Designing a minibinder for a Thermonema transcriptional regulator with an XRE-family HTH domain

Target sequence: MLYLGKNIRFLRKRKGWTQEDLANRIGKKKSIIGNYEKGVTEPNLAILMRLGELFGVYWAHLVDCDLSGEPHASFLSDEIQRQIGEYRRQIERLEQENRRLEEKLRRLE

Starting binder sequence: SLLRIMDQFAKFLRENSKDPELQKMARELQKSHDEYVASGVKDPKAKEKLLKTFRATARLHEKKLAQ

The predicted pose of the binder on its target:
């Protein structure tokens, strides 16, 4: 949203990562990272949660806070990051199954 | 889209939280999302309400995780 692309770029650079480095860590192409940073496309919830895990921040802050101006940006404990990771994987599985079911329905038309 | 993210978040909380306060906020978020969508994604007041509800819901969720 307002800060998402700016925050992704800021946090990626703070880690010392290229766009390709970040892309590899989330299983995407470099161009997708560039599009996220420019606001051309927006990540879904699962990708946002993965970015939060990688950067150590609660995912919603990527959207609603300017993290470059927040020296005390919330860092999540390992247990909280683990819980968010499990939910992210659950969301990914459900999204994949929904896409499969939607494709089957289109073939029945 | 960020509308899809807010919808996913509301549903995620409704399905996965036992906390009554989070459940109430998730219902408020879902309602605000649905109202904005019903306006054709055009009503500035509905958009502002959705954004405020999203921020409040996200802050509450983060607070509950830290406990």
């Amino acid at each position: 949203m307002l800060y998402l692309g700016k925050n992704i770029r800021f946090l990626r650079k703070r880690k010392g990562w290229t766009q390709e480095d970040l892309a590899n860590r989330i299983g995407k192409k470099k161009s997708i990272i560039g599009n996220y940073e420019k606001g051309v496309t927006e990540p879904n919830l699962a990708i946002l949660m993965r970015l939060g895990e990688l950067f150590g921040v609660y995912w919603a802050h990527l959207v609603d806070c300017d993290l470059s101006g927040e020296p005390h940006a919330s860092f999540l404990s390992d247990e909280i990051q683990r819980q968010i990771g499990e939910y992210r994987r659950q969301i990914e599985r459900l999204e994949q199954e929904n896409r499969r079911l939607e494709e089957k329905l289109r073939r029945l038309e | 889209s960020l509308l899809r993210i807010m919808d996913q978040f509301a549903k995620f909380l409704r399905e996965n939280s036992k906390d009554p306060e989070l459940q109430k906020m998730a219902r408020e978020l879902q309602k605000s999302h649905d109202e904005y969508v019903a306006s054709g994604v055009k009503d500035p007041k509905a958009k502002e309400k959705l954004l405020k509800t999203f921020r409040a819901t996200a802050r509450l969720h983060e607070k509950k995780l830290a406990q």

Every structure and binding outcome here is a computed prediction, not a measurement.

1. The binder's F12, in helix 1, rests against the target's Y87 and I91. Will F12W let the binder engage the target more strongly? Prediction: No, about as strongly. W12 touches the same residues, and the binder's L65 adds a contact with target Y58. The site seems to accept a larger aromatic ring without rewarding it. The starting binder remains the working design.

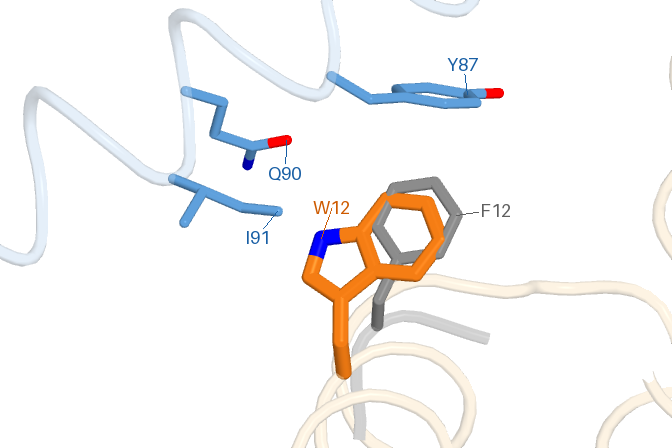
F12W beside target Y87, Q90 and I91, with the old side chain gray, the new one orange and target residues blue. These views use one predicted model apiece and draw its polar contacts as dashes; the description keeps to bonds found in a majority of the models.

2. The binder's F9, also in helix 1, lies against the target's W59. Should F9L be a priority when choosing binders to make? Prediction: No, binding falls sharply. The mutant has no reliable modelled placement on the target. Leucine is hydrophobic too, so the site probably needs the size and flat shape of the phenyl ring. F9 stays.

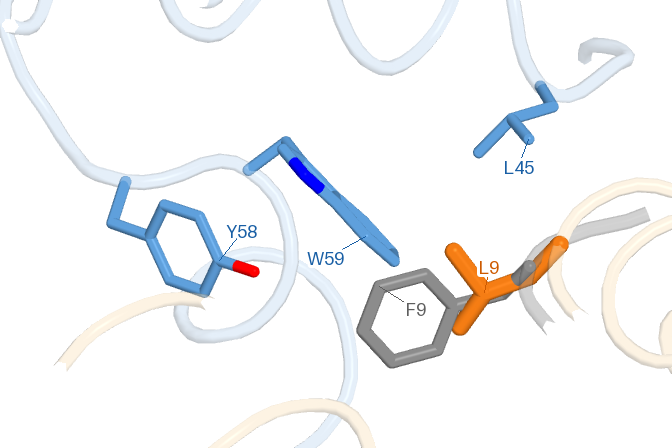
F9L with target L45, Y58 and W59.

3. In helix 3, the binder's R55 touches the target's D64. Is the R55Y mutant a stronger binder than the working design? Prediction: Yes, stronger. Y55 meets target F75 and L76, and the binder settles differently. Its F9 and F12 gain target L45, and its R4 hydrogen-bonds to the backbone of target P43. Binder L2 loses a backbone hydrogen bond to target E42, while F12 and L65 leave target Y87 and I80, respectively. The ring may suit the hydrophobic patch, though the repositioning could matter as much. R55Y joins the working design.

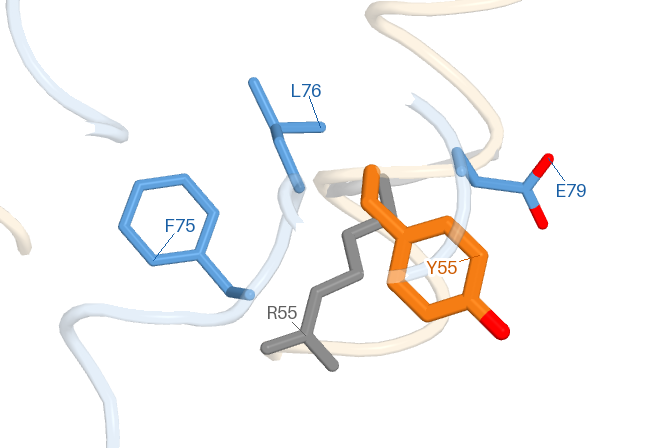
R55Y with target F75, L76 and E79.

4. The binder's F54, in helix 3, sits against the target's W59. Will F54Y give a tighter hold on the target? Prediction: Yes, tighter. The binder adjusts its position, and Y54 keeps W59 while also touching target D64 and hydrogen-bonding to it. The added hydroxyl probably finds a polar partner without sacrificing the aromatic contact. This swap is carried forward alongside R55Y.

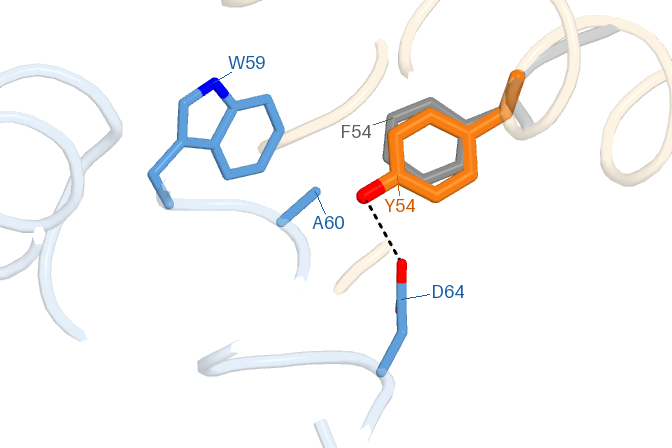
F54Y with target W59, A60 and D64.

5. The binder's H61, in helix 3, leans on the target's Y58 and hydrogen-bonds to it. Does H61Q deserve priority? Prediction: No, binding falls. Q61 preserves both interactions, and the backbone of binder A58 gains a hydrogen bond to target Y58, so the contacts do not explain the decline. The working design keeps histidine.

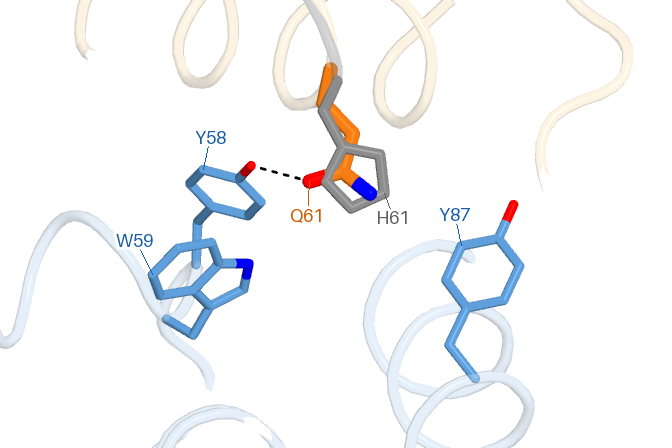
Binder H61Q with target Y58, W59 and Y87.

6. S1, in the loop at the binder's N-terminus, makes a backbone hydrogen bond to the target's E42. Does the S1H mutant bind more strongly than the working design? Prediction: No, more weakly. H1 touches E42 and hydrogen-bonds to it, which leaves no obvious cause for the drop. More contact at this end is not necessarily a gain, and S1 is retained.

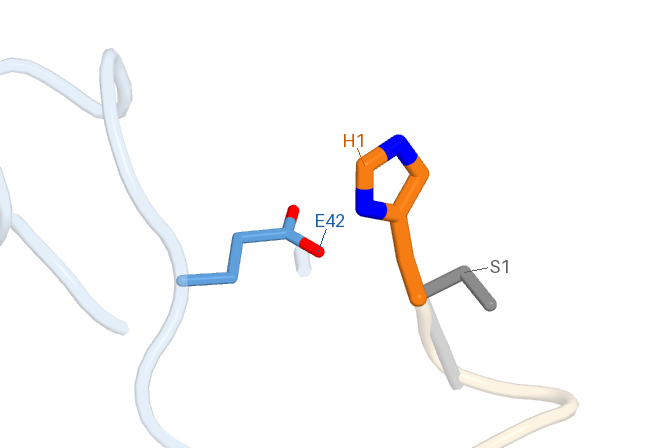
S1H with target E42.

7. The binder's F12 now contacts the target's L45, M49, Y87 and I91. Will F12N let the binder engage more strongly? Prediction: No, far less strongly. No dependable bound arrangement emerges. Small, polar asparagine is probably unable to cover this hydrophobic patch as phenylalanine does, or as tryptophan did earlier. The swap is dropped.

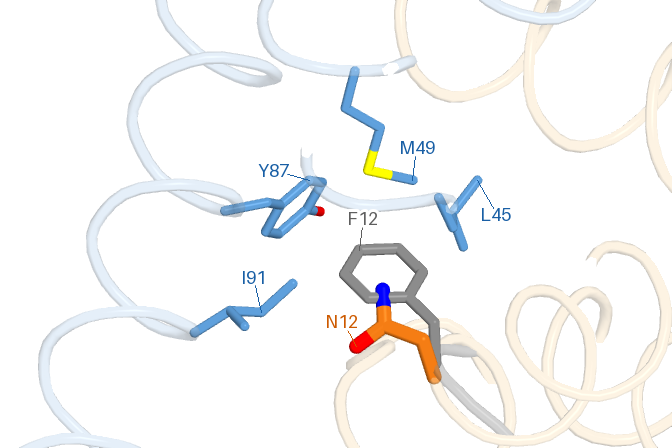
F12N with target L45, M49, Y87 and I91.

8. With binder F12 still against those same target residues, should F12K move up the list of binders to make? Prediction: No, binding drops steeply. The mutant cannot be placed on the target with confidence. Lysine offers a longer hydrocarbon stretch than asparagine, but it has no ring and ends in a charge that likely suits these neighbours poorly. F12 stays.

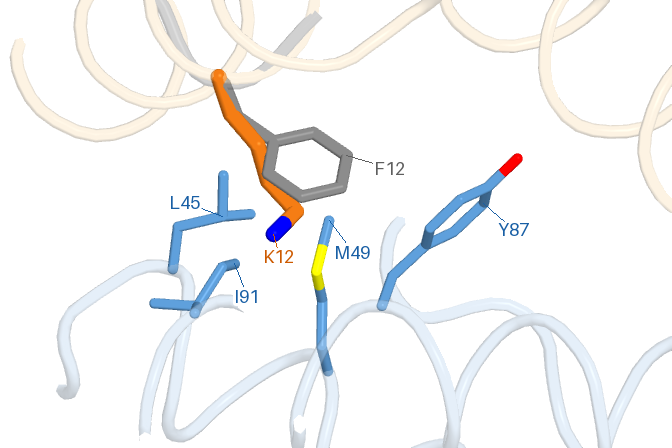
F12K with target L45, M49, Y87 and I91.

9. The binder's Y54 contacts the target's W59 and D64 and hydrogen-bonds to the latter. Is Y54K a stronger binder than the working design? Prediction: No, much weaker. The modelled complex becomes uncertain. Lysine could in principle pair with D64, but both phenylalanine and tyrosine supply a ring against W59, and that appears to be the more basic requirement. Y54 is kept.

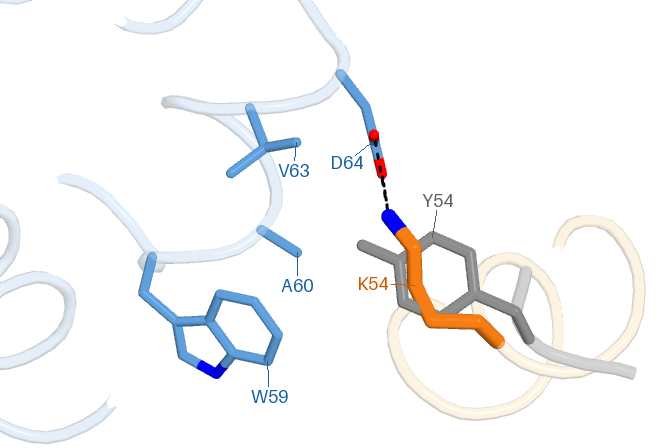
Y54K with target W59, A60, V63 and D64.

10. The binder's F9 now touches both L45 and W59 of the target. Will F9S strengthen the interaction? Prediction: No, it weakens it greatly. The binder finds no convincing position. Serine removes the entire ring and leaves a small polar group facing hydrophobic side chains, consistent with the need for ring shape suggested by leucine. The working design is unchanged.

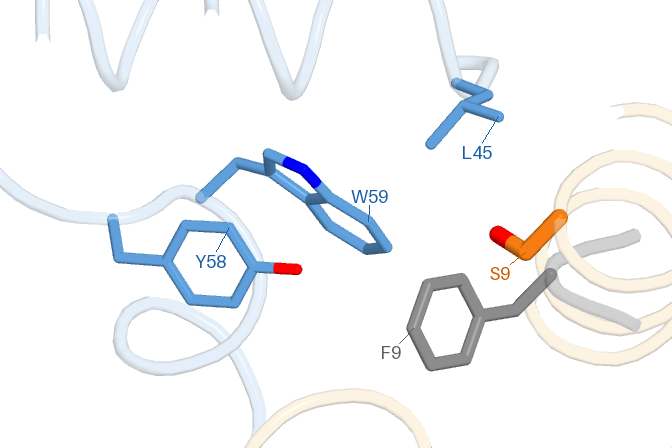
F9S with target L45, Y58 and W59.

11. The binder's E62, in helix 3, touches the target's Y58 and H61 and hydrogen-bonds to that histidine. Is E62Q worth prioritizing? Prediction: No, binding falls. Q62 retains only Y58, and binder Y55 loses the contact it had by now made with target D64. The two side chains are nearly the same size, so glutamate's charged carboxylate is probably the better partner for the histidine. E62 stays.

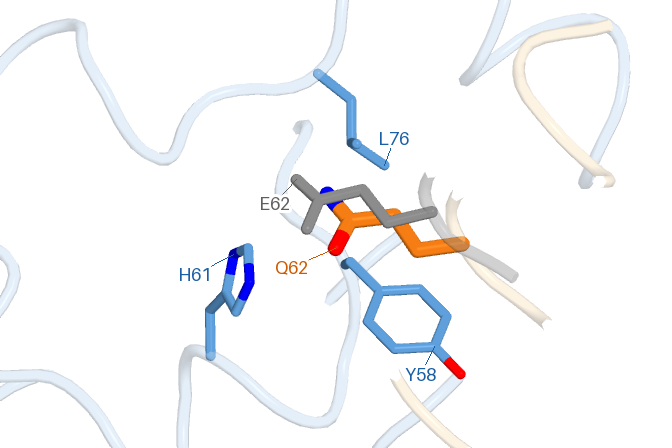
E62Q with target Y58, H61 and L76.

12. Near the end of helix 3, the binder's L65 nestles against the target's Y58, I80 and I84. Does the L65N mutant bind more tightly than the working design? Prediction: No, far more weakly. There is no trustworthy model of it bound. Asparagine is close to leucine in size, which points to lost hydrophobic character as the likely cause, although it also favors helices less. L65 is retained.

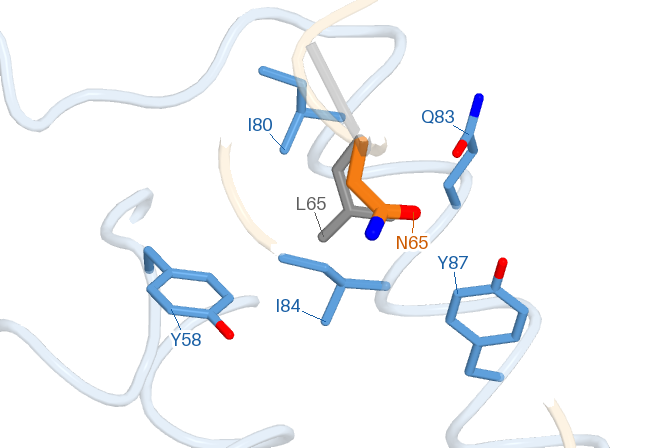
L65N with target Y58, I80, Q83, I84 and Y87.

13. The binder's F9 remains against target L45 and W59. Will F9Y let the binder engage the target more strongly? Prediction: No, much less strongly. Its placement on the target is unresolved. The hydroxyl that helps at binder position 54 may here be crowded or buried without a partner. Together with leucine and serine, this suggests a site closely fitted to phenylalanine, which stays.

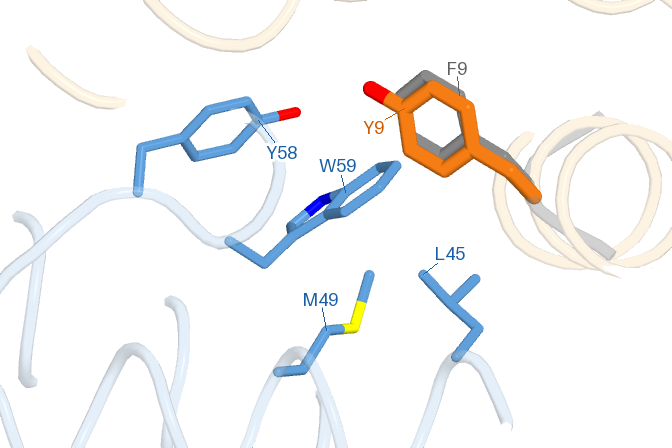
F9Y with target L45, M49, Y58 and W59.

14. At the start of helix 1, the binder's L2 only grazes the target's M1, E42 and V63. Should L2K be given priority? Prediction: Yes, binding rises. K2 forms a salt bridge with target D64. The leucine probably contributed little, whereas lysine's long, positively charged side chain can reach the acid. L2K enters the working design with F54Y and R55Y.

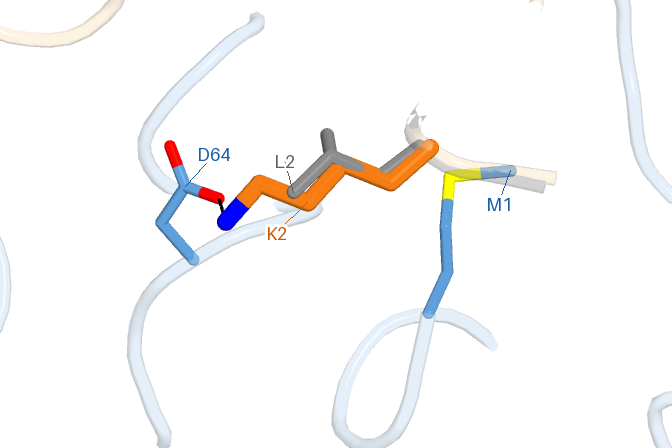
L2K with target M1 and D64.

15. The binder's R4, in helix 1, forms a salt bridge with the target's E42 and hydrogen-bonds to the backbone of target E42 and P43. Is R4W a stronger binder than the working design? Prediction: No, weaker. W4 touches only target N44, the binder moves, and its Q8 loses a hydrogen bond to the backbone of target L45. This target loop seems to favor charge and hydrogen-bond donors over aromatic bulk. R4 is kept.

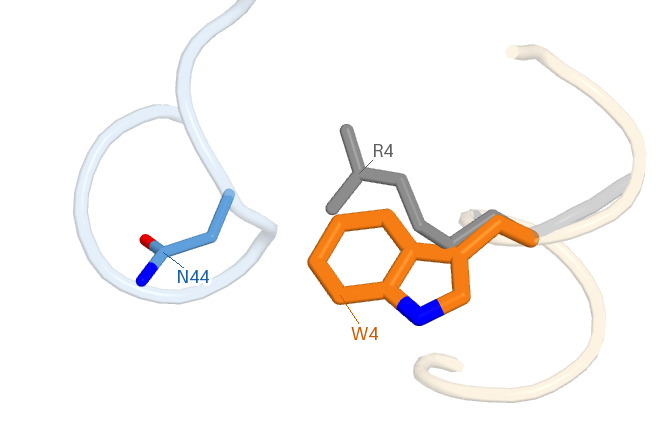
R4W with target N44.

16. The binder's Q8, in helix 1, lies against the target's L45 and hydrogen-bonds to its backbone. Will Q8E give a firmer hold? Prediction: No, about the same. E8 makes both interactions as well. Each side chain has an oxygen that can accept a backbone hydrogen bond, which may be why the added charge matters little. Q8 stays.

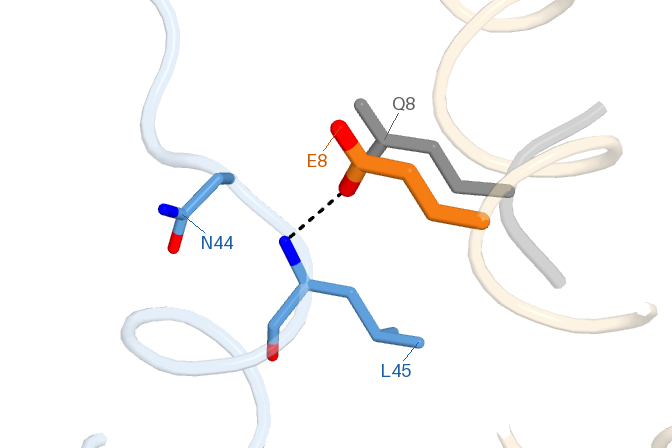
Q8E with target N44 and L45.

17. In the current working design, binder F12 contacts the target's L45 and M49. Should F12W be prioritized in this setting? Prediction: No particular reason; binding is essentially unchanged. W12 touches the same pair. As in the starting binder, either aromatic ring appears to provide enough hydrophobic cover, and F12 remains.

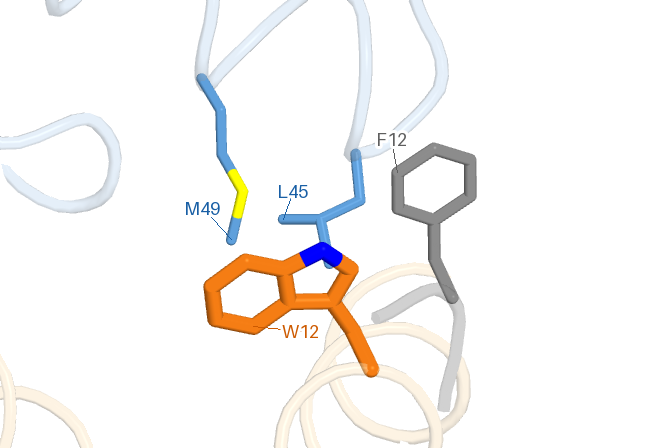
F12W with target L45 and M49.

The best design overall carries L2K, F54Y and R55Y. It is predicted to bind far more strongly than the starting binder, and its interface is modelled with confidence.

Final binder sequence: SKLRIMDQFAKFLRENSKDPELQKMARELQKSHDEYVASGVKDPKAKEKLLKTYYATARLHEKKLAQ

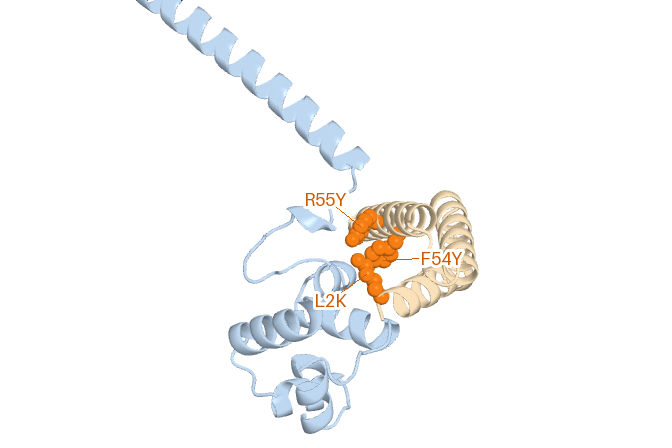
The whole final complex, with the target pale blue, the binder pale orange and side chains that differ from the start as orange spheres.

The predictions favor a hydrophobic core over the target's L45, M49 and W59. Binder position 9 wants phenylalanine, position 12 accepts phenylalanine or tryptophan, and position 54 does best with tyrosine, which spans target W59 and D64. Binder I5 also lies in this core, though it was never varied. Tyrosine is preferred to arginine at 55, where it ends up beside target D64. Around target Y58, the binder is best served by histidine at 61 and leucine at 65.

At the edges, the predictions favor matched polar groups: binder K2 for target D64, binder R4 for target E42 and the neighbouring backbone, and binder E62 for target H61. Either glutamine or glutamate at binder position 8 can meet the backbone of target L45. They disfavor small polar residues at binder positions 9, 12 and 65, lysine at 12 or 54, leucine or tyrosine at 9, glutamine at 61 or 62, histidine at 1 and tryptophan at 4.